The starting design is a 79-residue helical minibinder, set against a DUF1697 domain-containing protein from Sphingomonadales.

Target sequence: MAALGVPRHARQRLARTPQKRQHRRMTCFIALLRAINVGKRQVPMAELRMLVTGLGYGDVQSHVASGNLLFSGEGSAADVERTLDAAISERFGFPVETMVRTADQWPLYVAANPFPRESEAAPNRVLMLLSKAPPTPDAAARIAERAQAGEIVRAAGGAIWIYYADGVGRSKLSPVFIDRMIGSPATGRNISTVRKLAAMAGVAA

Starting design: SNKKNKLESDEDVLEFFDNLIFSSTGFGELLKVLEKTYDPKKEIDLDKIEIFKPFVDEMGKDDVKFVIDNYEKVKKLEQ

The two are predicted to dock like this:
Amino acid sequence: MAALGVPRHARQRLARTPQKRQHRRMTCFIALLRAINVGKRQVPMAELRMLVTGLGYGDVQSHVASGNLLFSGEGSAADVERTLDAAISERFGFPVETMVRTADQWPLYVAANPFPRESEAAPNRVLMLLSKAPPTPDAAARIAERAQAGEIVRAAGGAIWIYYADGVGRSKLSPVFIDRMIGSPATGRNISTVRKLAAMAGVAA
Amino acid sequence: SNKKNKLESDEDVLEFFDNLIFSSTGFGELLKVLEKTYDPKKEIDLDKIEIFKPFVDEMGKDDVKFVIDNYEKVKKLEQ
């Protein structure tokens, strides 16, 4: 039934669905939580997994306290993101932003990594940044204008990548500045975490 | 001027921590480990102490050492 001569919108349909429950579309999602488990912003990972399961998502896993979730469910990544933002913020009592993608996108991020040599030599210094909206076209160039510690900034694969030659902590590329240049809230993960999430999702090594 | 792991202003330390929080490098979990294990009289060899290895792998040795060397200031500023 994949023989489509059909319009683009028809590919998102189920043409004849006499047993609709048997053809439910389940997607594997990866969610990155911004700025949790530091100071008063405590989000215990066991409670987070129970919350996400309680929302009706399946196979919920987490990776490290920085807040990386894998789970299955229905809907678009954008809808899941809005659901998680609201539910997590309400449950834990402070605003929590998430960046949600499908697991199928993750190999594309890994392949687009513009810092392969630096990733082998110093993976903790190579960060992929995901944002709620696509980065503005000149975001990488504008972020790089403030670089004072050898940082290299590239746009690749729909994400912003930063190599921190002198380490992340000493950078003058502040979160507020990065968000402003990207045009929406962002969060970063080093390449080791990016690769680990791909492996956990079963989509790359 | 600024020595690598000492004599930094409160603002520089807070900026450092903001950067680590933003990058989600395991910083918050390191603080929890330090809350339970920190001893200002003990020198920590990051190459040999297993409890810190995941943080060294995630953050890099220099950043982990900077957090440990400034833990008293971080603890105070969290109040």

Every structure and outcome here comes from computational prediction, and none has been confirmed by experiment.

The binder's first helix lies across the target, with I21 against target A35 and V38, F22 in a largely nonpolar patch, and N19 and L20 beside target V168. The following loop reaches target S66 and R189, helix 3 meets target N124 and N190, and helix 4 approaches target R170. Each trial makes a mutation in the parent, the best design so far.

Trial 1 makes F22->Q in helix 1, where the phenylalanine rests against target L129, P175, I178, A186 and T187. The mutation is predicted to be very harmful. No reliable bound arrangement emerges, plausibly because a polar amide is a poor substitute for an aromatic ring on this greasy surface.

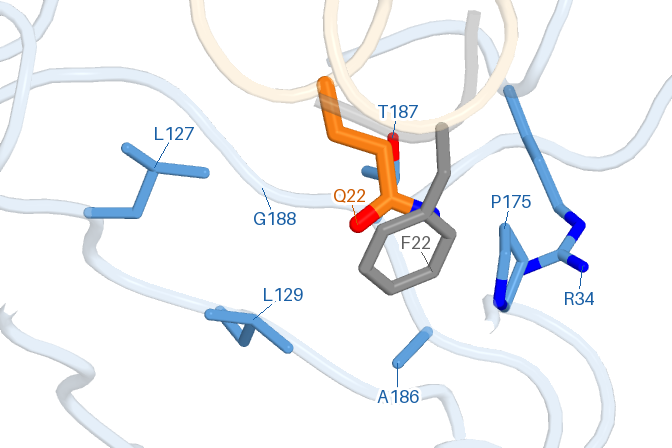
F22->Q near target L129, P175, A186 and T187, with the old side chain in gray, the new one in orange and target residues in blue. Throughout, dashed lines are the polar contacts of just the one model drawn; a bond that most other predictions lack is treated as absent in the text.

Trial 2 replaces the same ring with F22->R. This variant ranks far lower than the parent and also lacks a trustworthy pose. Arginine has plenty of length, but its charged tip would probably be costly to bury among nonpolar groups.

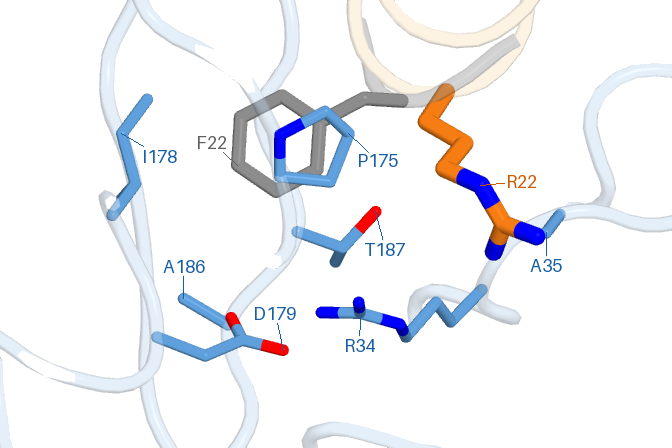
F22->R with target P175, I178, A186 and T187.

In trial 3, D62->Y changes a helix 4 aspartate that only grazes target R125. The design is predicted to bind much worse, and its placement is uncertain. Losing a negative charge near arginine may matter, as may the added bulk, though so light a contact hardly explains the drop.

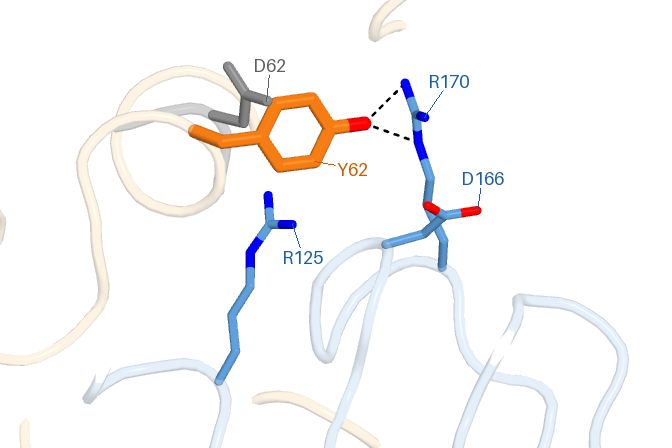
D62->Y with target R125, D166 and R170.

Trial 4 tests M59->H in helix 3, where the methionine's backbone hydrogen-bonds to target N124. It is predicted to be highly damaging, leaving no dependable pose. Histidine has the same backbone groups, so the cause may lie in how the side chain supports the binder's local shape.

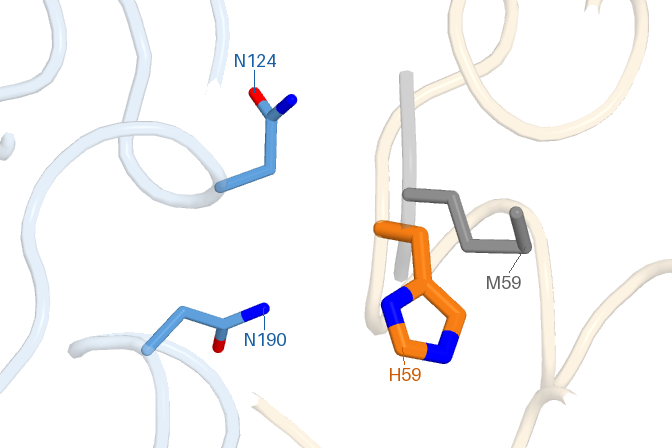
M59->H with target N124 and N190.

Back in helix 1, trial 5 makes D18->W at a residue that brushes target P175. The mutation is predicted to weaken binding sharply, and the binder cannot be placed with confidence. Aromatic rings often stack well on proline, but this site may prefer a small, charged residue.

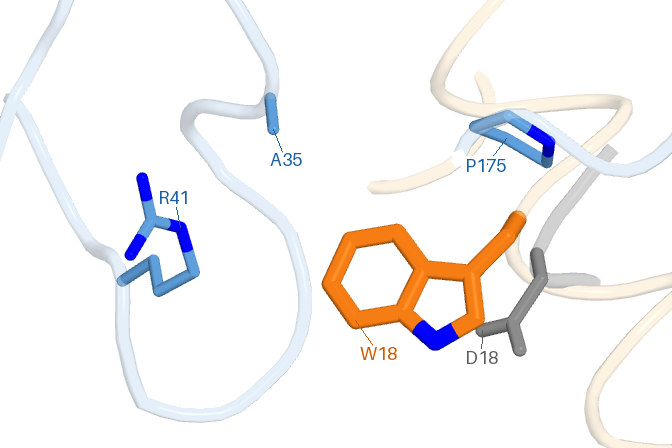
D18->W with target A35, R41 and P175.

Trial 6 introduces F66->L in helix 4, where the ring makes only glancing contact with target R170. This is predicted to be helpful, and the variant becomes the parent. Leucine settles against target G169 and R170, while binder L20 gains contact with G169 and binder D63 hydrogen-bonds to that glycine's backbone. The smaller side chain probably lets this part of the target sit closer.

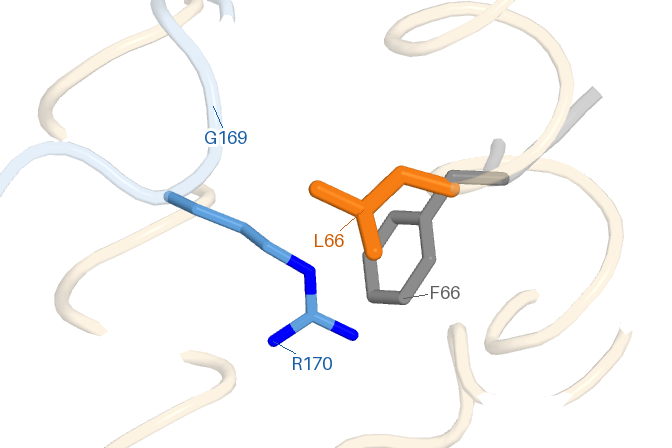
F66->L with target G169 and R170.

Trial 7, G60->T, alters the loop between helices 3 and 4, where glycine lightly touches target N124. It ranks far below the new parent and yields no convincing pose. Glycine allows backbone angles that a branched residue like threonine resists, and this turn may need them.

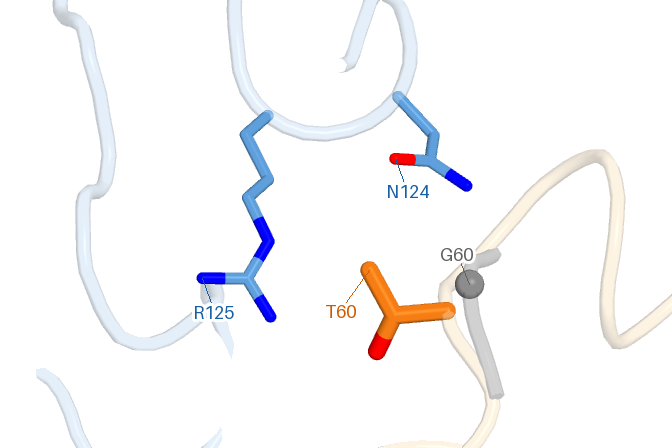
G60->T with target N124 and R125.

Trial 8 makes F17->Y at a helix 1 position with no consistent target contact. The variant ranks higher, so Y17 is carried forward alongside L66. Tyrosine just reaches target V38 and G39. Its hydroxyl may suit the partly exposed edge of the interface, although these faint contacts leave the reason unclear.

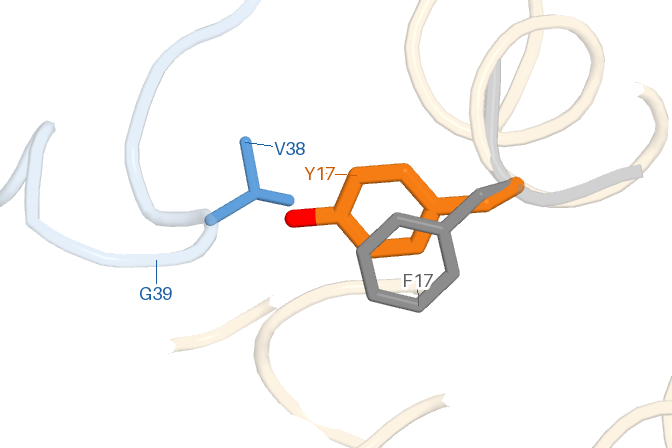
F17->Y with target V38 and G39.

In trial 9, D63->S shortens the helix 4 side chain that hydrogen-bonds to the backbone of target V168 and G169. The mutation is predicted to be severely damaging, with no reliable pose. Serine can form hydrogen bonds, but it probably lacks the reach and charge to stand in for aspartate.

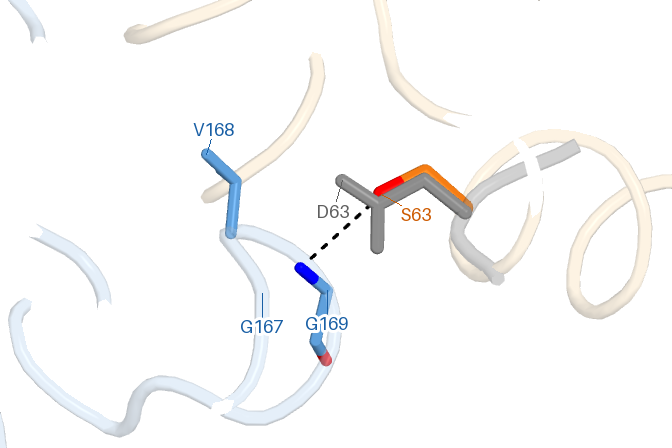
D63->S with target G167, V168 and G169.

Trial 10 tries D63->A at the same backbone-binding aspartate. This design is also predicted to bind far worse, and its position on the target is unresolved. Alanine favors helices, but its methyl group cannot accept hydrogen bonds, which seems to be the job here.

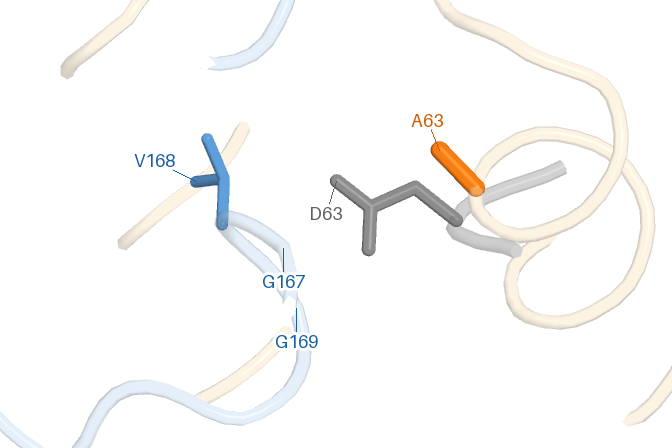
D63->A with target G167, V168 and G169.

Trial 11 makes D18->M, in a parent whose aspartate now lies against target P175. The result ranks much lower. Methionine keeps the proline contact and binder S23 gains one with target V168, but binder N19 loses its hydrogen bond to the backbone of target G169. As with tryptophan, a larger nonpolar residue seems a poor replacement for the short acid.

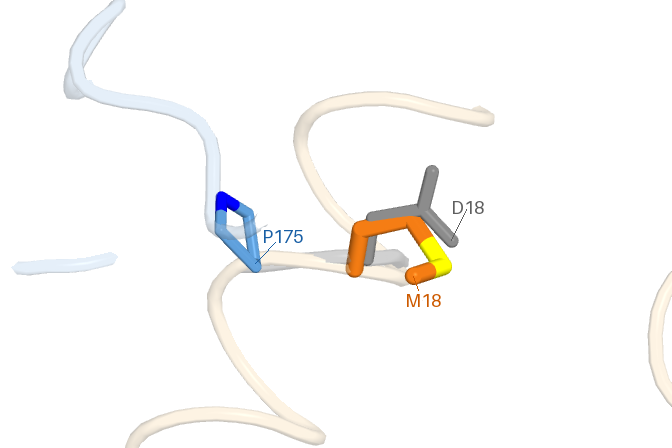
D18->M with target P175.

Trial 12 puts G60->S into the loop that skims target N124. It is predicted to be very harmful. Serine lightly touches target N124 and R125, while binder L20 loses contact with target G169. Together with the threonine result, this suggests that even a small side chain disturbs the turn.

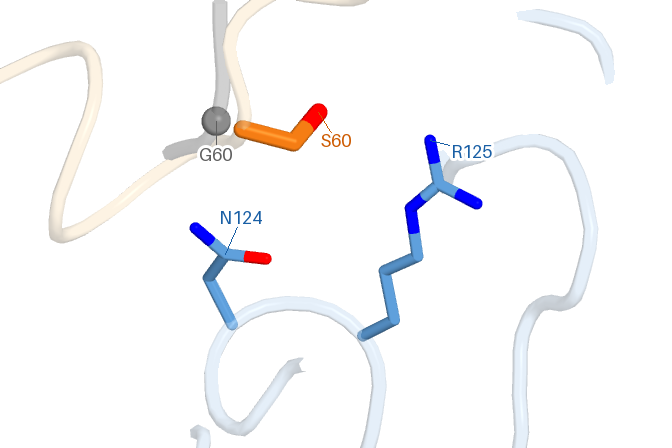
G60->S with target N124 and R125.

Trial 13 tests N19->E in helix 1. The asparagine leans on target V168 and hydrogen-bonds to the backbone of V168, G169 and S171. The mutation is predicted to weaken binding greatly. The binder adopts a different pose, in which glutamate bonds to the backbone of target A35, contacts S66 and forms a salt bridge with R189. Glutamate is longer and cannot donate hydrogen bonds as the amide does, so it probably no longer fits the original site.

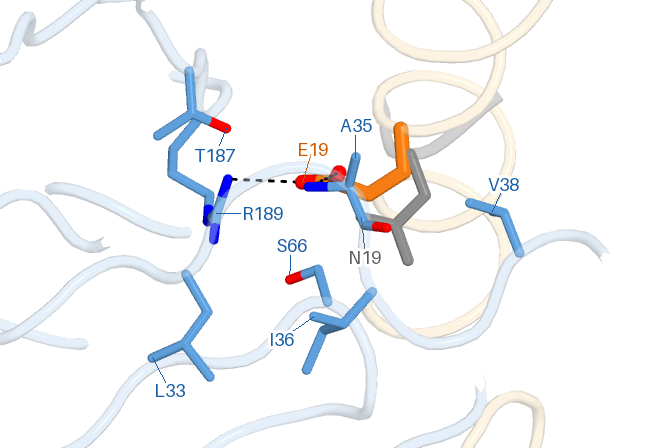
N19->E, with the old binder laid onto the new pose, near target A35, S66 and R189.

In trial 14, F16->M replaces a helix 1 ring that sits on target G169. This is predicted to be strongly advantageous, and M16 joins the parent. Methionine keeps the G169 contact, binder S23 meets target V168, and binder S24 gains a hydrogen bond to the backbone of target G188. Meanwhile, binder N19 gives up its bonds to target V168 and G169, and binder E78 stops packing against target G39. A flexible side chain may let the helix seat better overall, though this exchange of contacts does not clearly explain so large a gain.

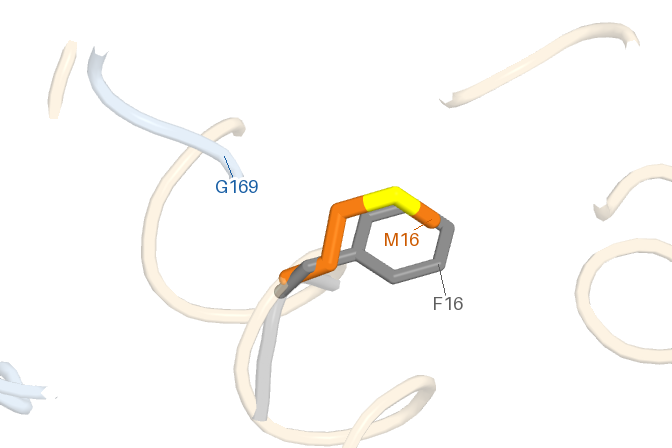
F16->M with target G169.

Trial 15 makes D63->G, at the aspartate still bonded to the backbone of target V168 and G169. The variant ranks far lower. Glycine makes no lasting target contact, and the recent gains at binder S23 and S24 disappear, although binder N19 regains its bond to V168. Serine, alanine and glycine all point to a need for the carboxylate.

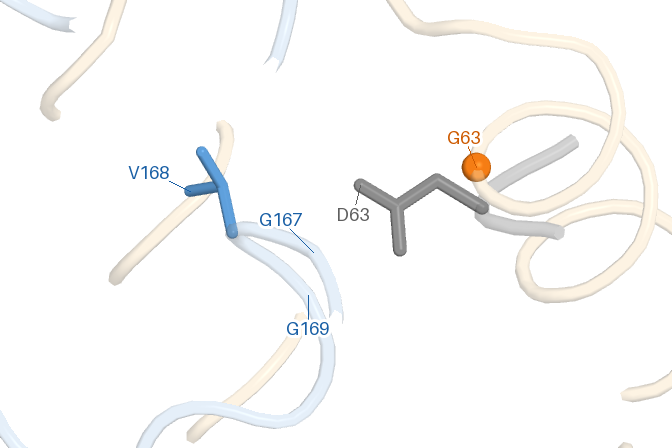
D63->G with target G167, V168 and G169.

Trial 16, T25->L, changes a residue in the loop after helix 1 that grazes target S66 and N190. The design is predicted to bind worse. Leucine presses against target S66, R189 and T193, and binder N19 and D57 gain hydrogen bonds, but neighboring S24 loses its bonds to target S66, G188 and R189. The extra bulk appears to displace a more valuable polar network.

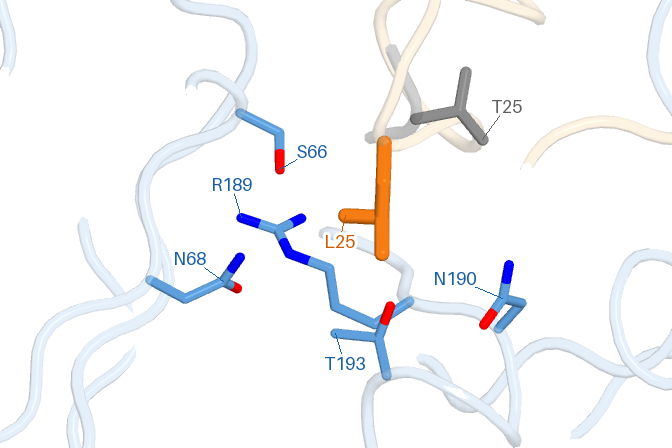
T25->L with target S66, R189, N190 and T193.

Trial 17 makes Y17->G, removing a ring that just touches target G39. The mutation is predicted to be harmful. Glycine has no consistent target contact, and binder E78 loses a hydrogen bond to the backbone of G39, while binder S23 picks up target L127. The ring may help hold nearby binder residues in place, and glycine may also loosen the helix.

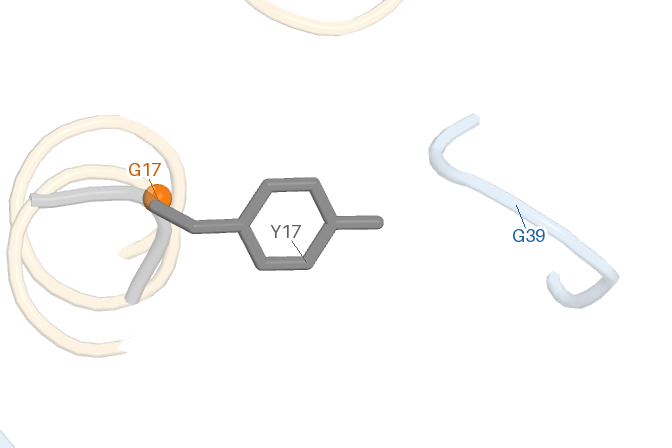
Y17->G with target G39.

The best design is the one from trial 14, carrying F16->M, F17->Y and F66->L. It ranks far higher than the start, and its interface is predicted with confidence.

Final design: SNKKNKLESDEDVLEMYDNLIFSSTGFGELLKVLEKTYDPKKEIDLDKIEIFKPFVDEMGKDDVKLVIDNYEKVKKLEQ

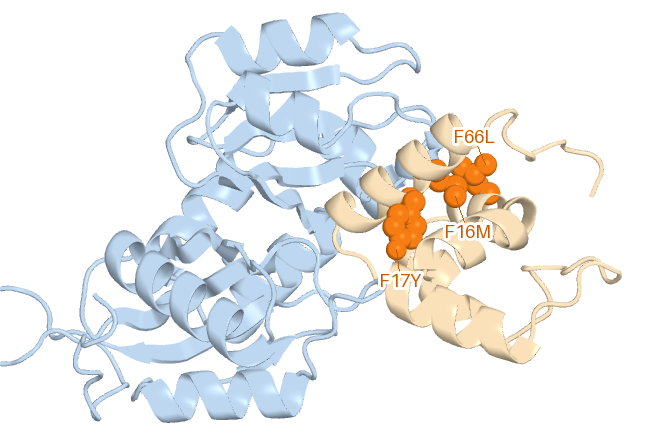
The final complex, with the target in pale blue, the binder in pale orange and the side chains that differ from the start as orange spheres.

The predictions favor a binder that combines a nonpolar anchor with precise hydrogen bonds to the target's backbone. Binder F22 supplies the anchor, an aromatic ring against target L129, P175, I178, A186 and T187. Short polar side chains supply the bonds: binder D63 to target V168 and G169, binder N19 to target S171, and binder S24 to target G188, with further links to S66 and R189. Around target G169, methionine at binder position 16 and leucine at 66 are preferred to phenylalanine. At the edges, the predictions favor tyrosine at binder position 17, aspartate at 18 and 62 (the latter paired with target R125), and glycine in the turn at 60.

They argue against polar or charged replacements for the binder's F22, trimming D63, and placing glutamate at 19 or histidine at 59. Bulkier, greasier residues at 18, 25 and 62 are also disfavored, even when, as at 25, they bring new contacts with the target.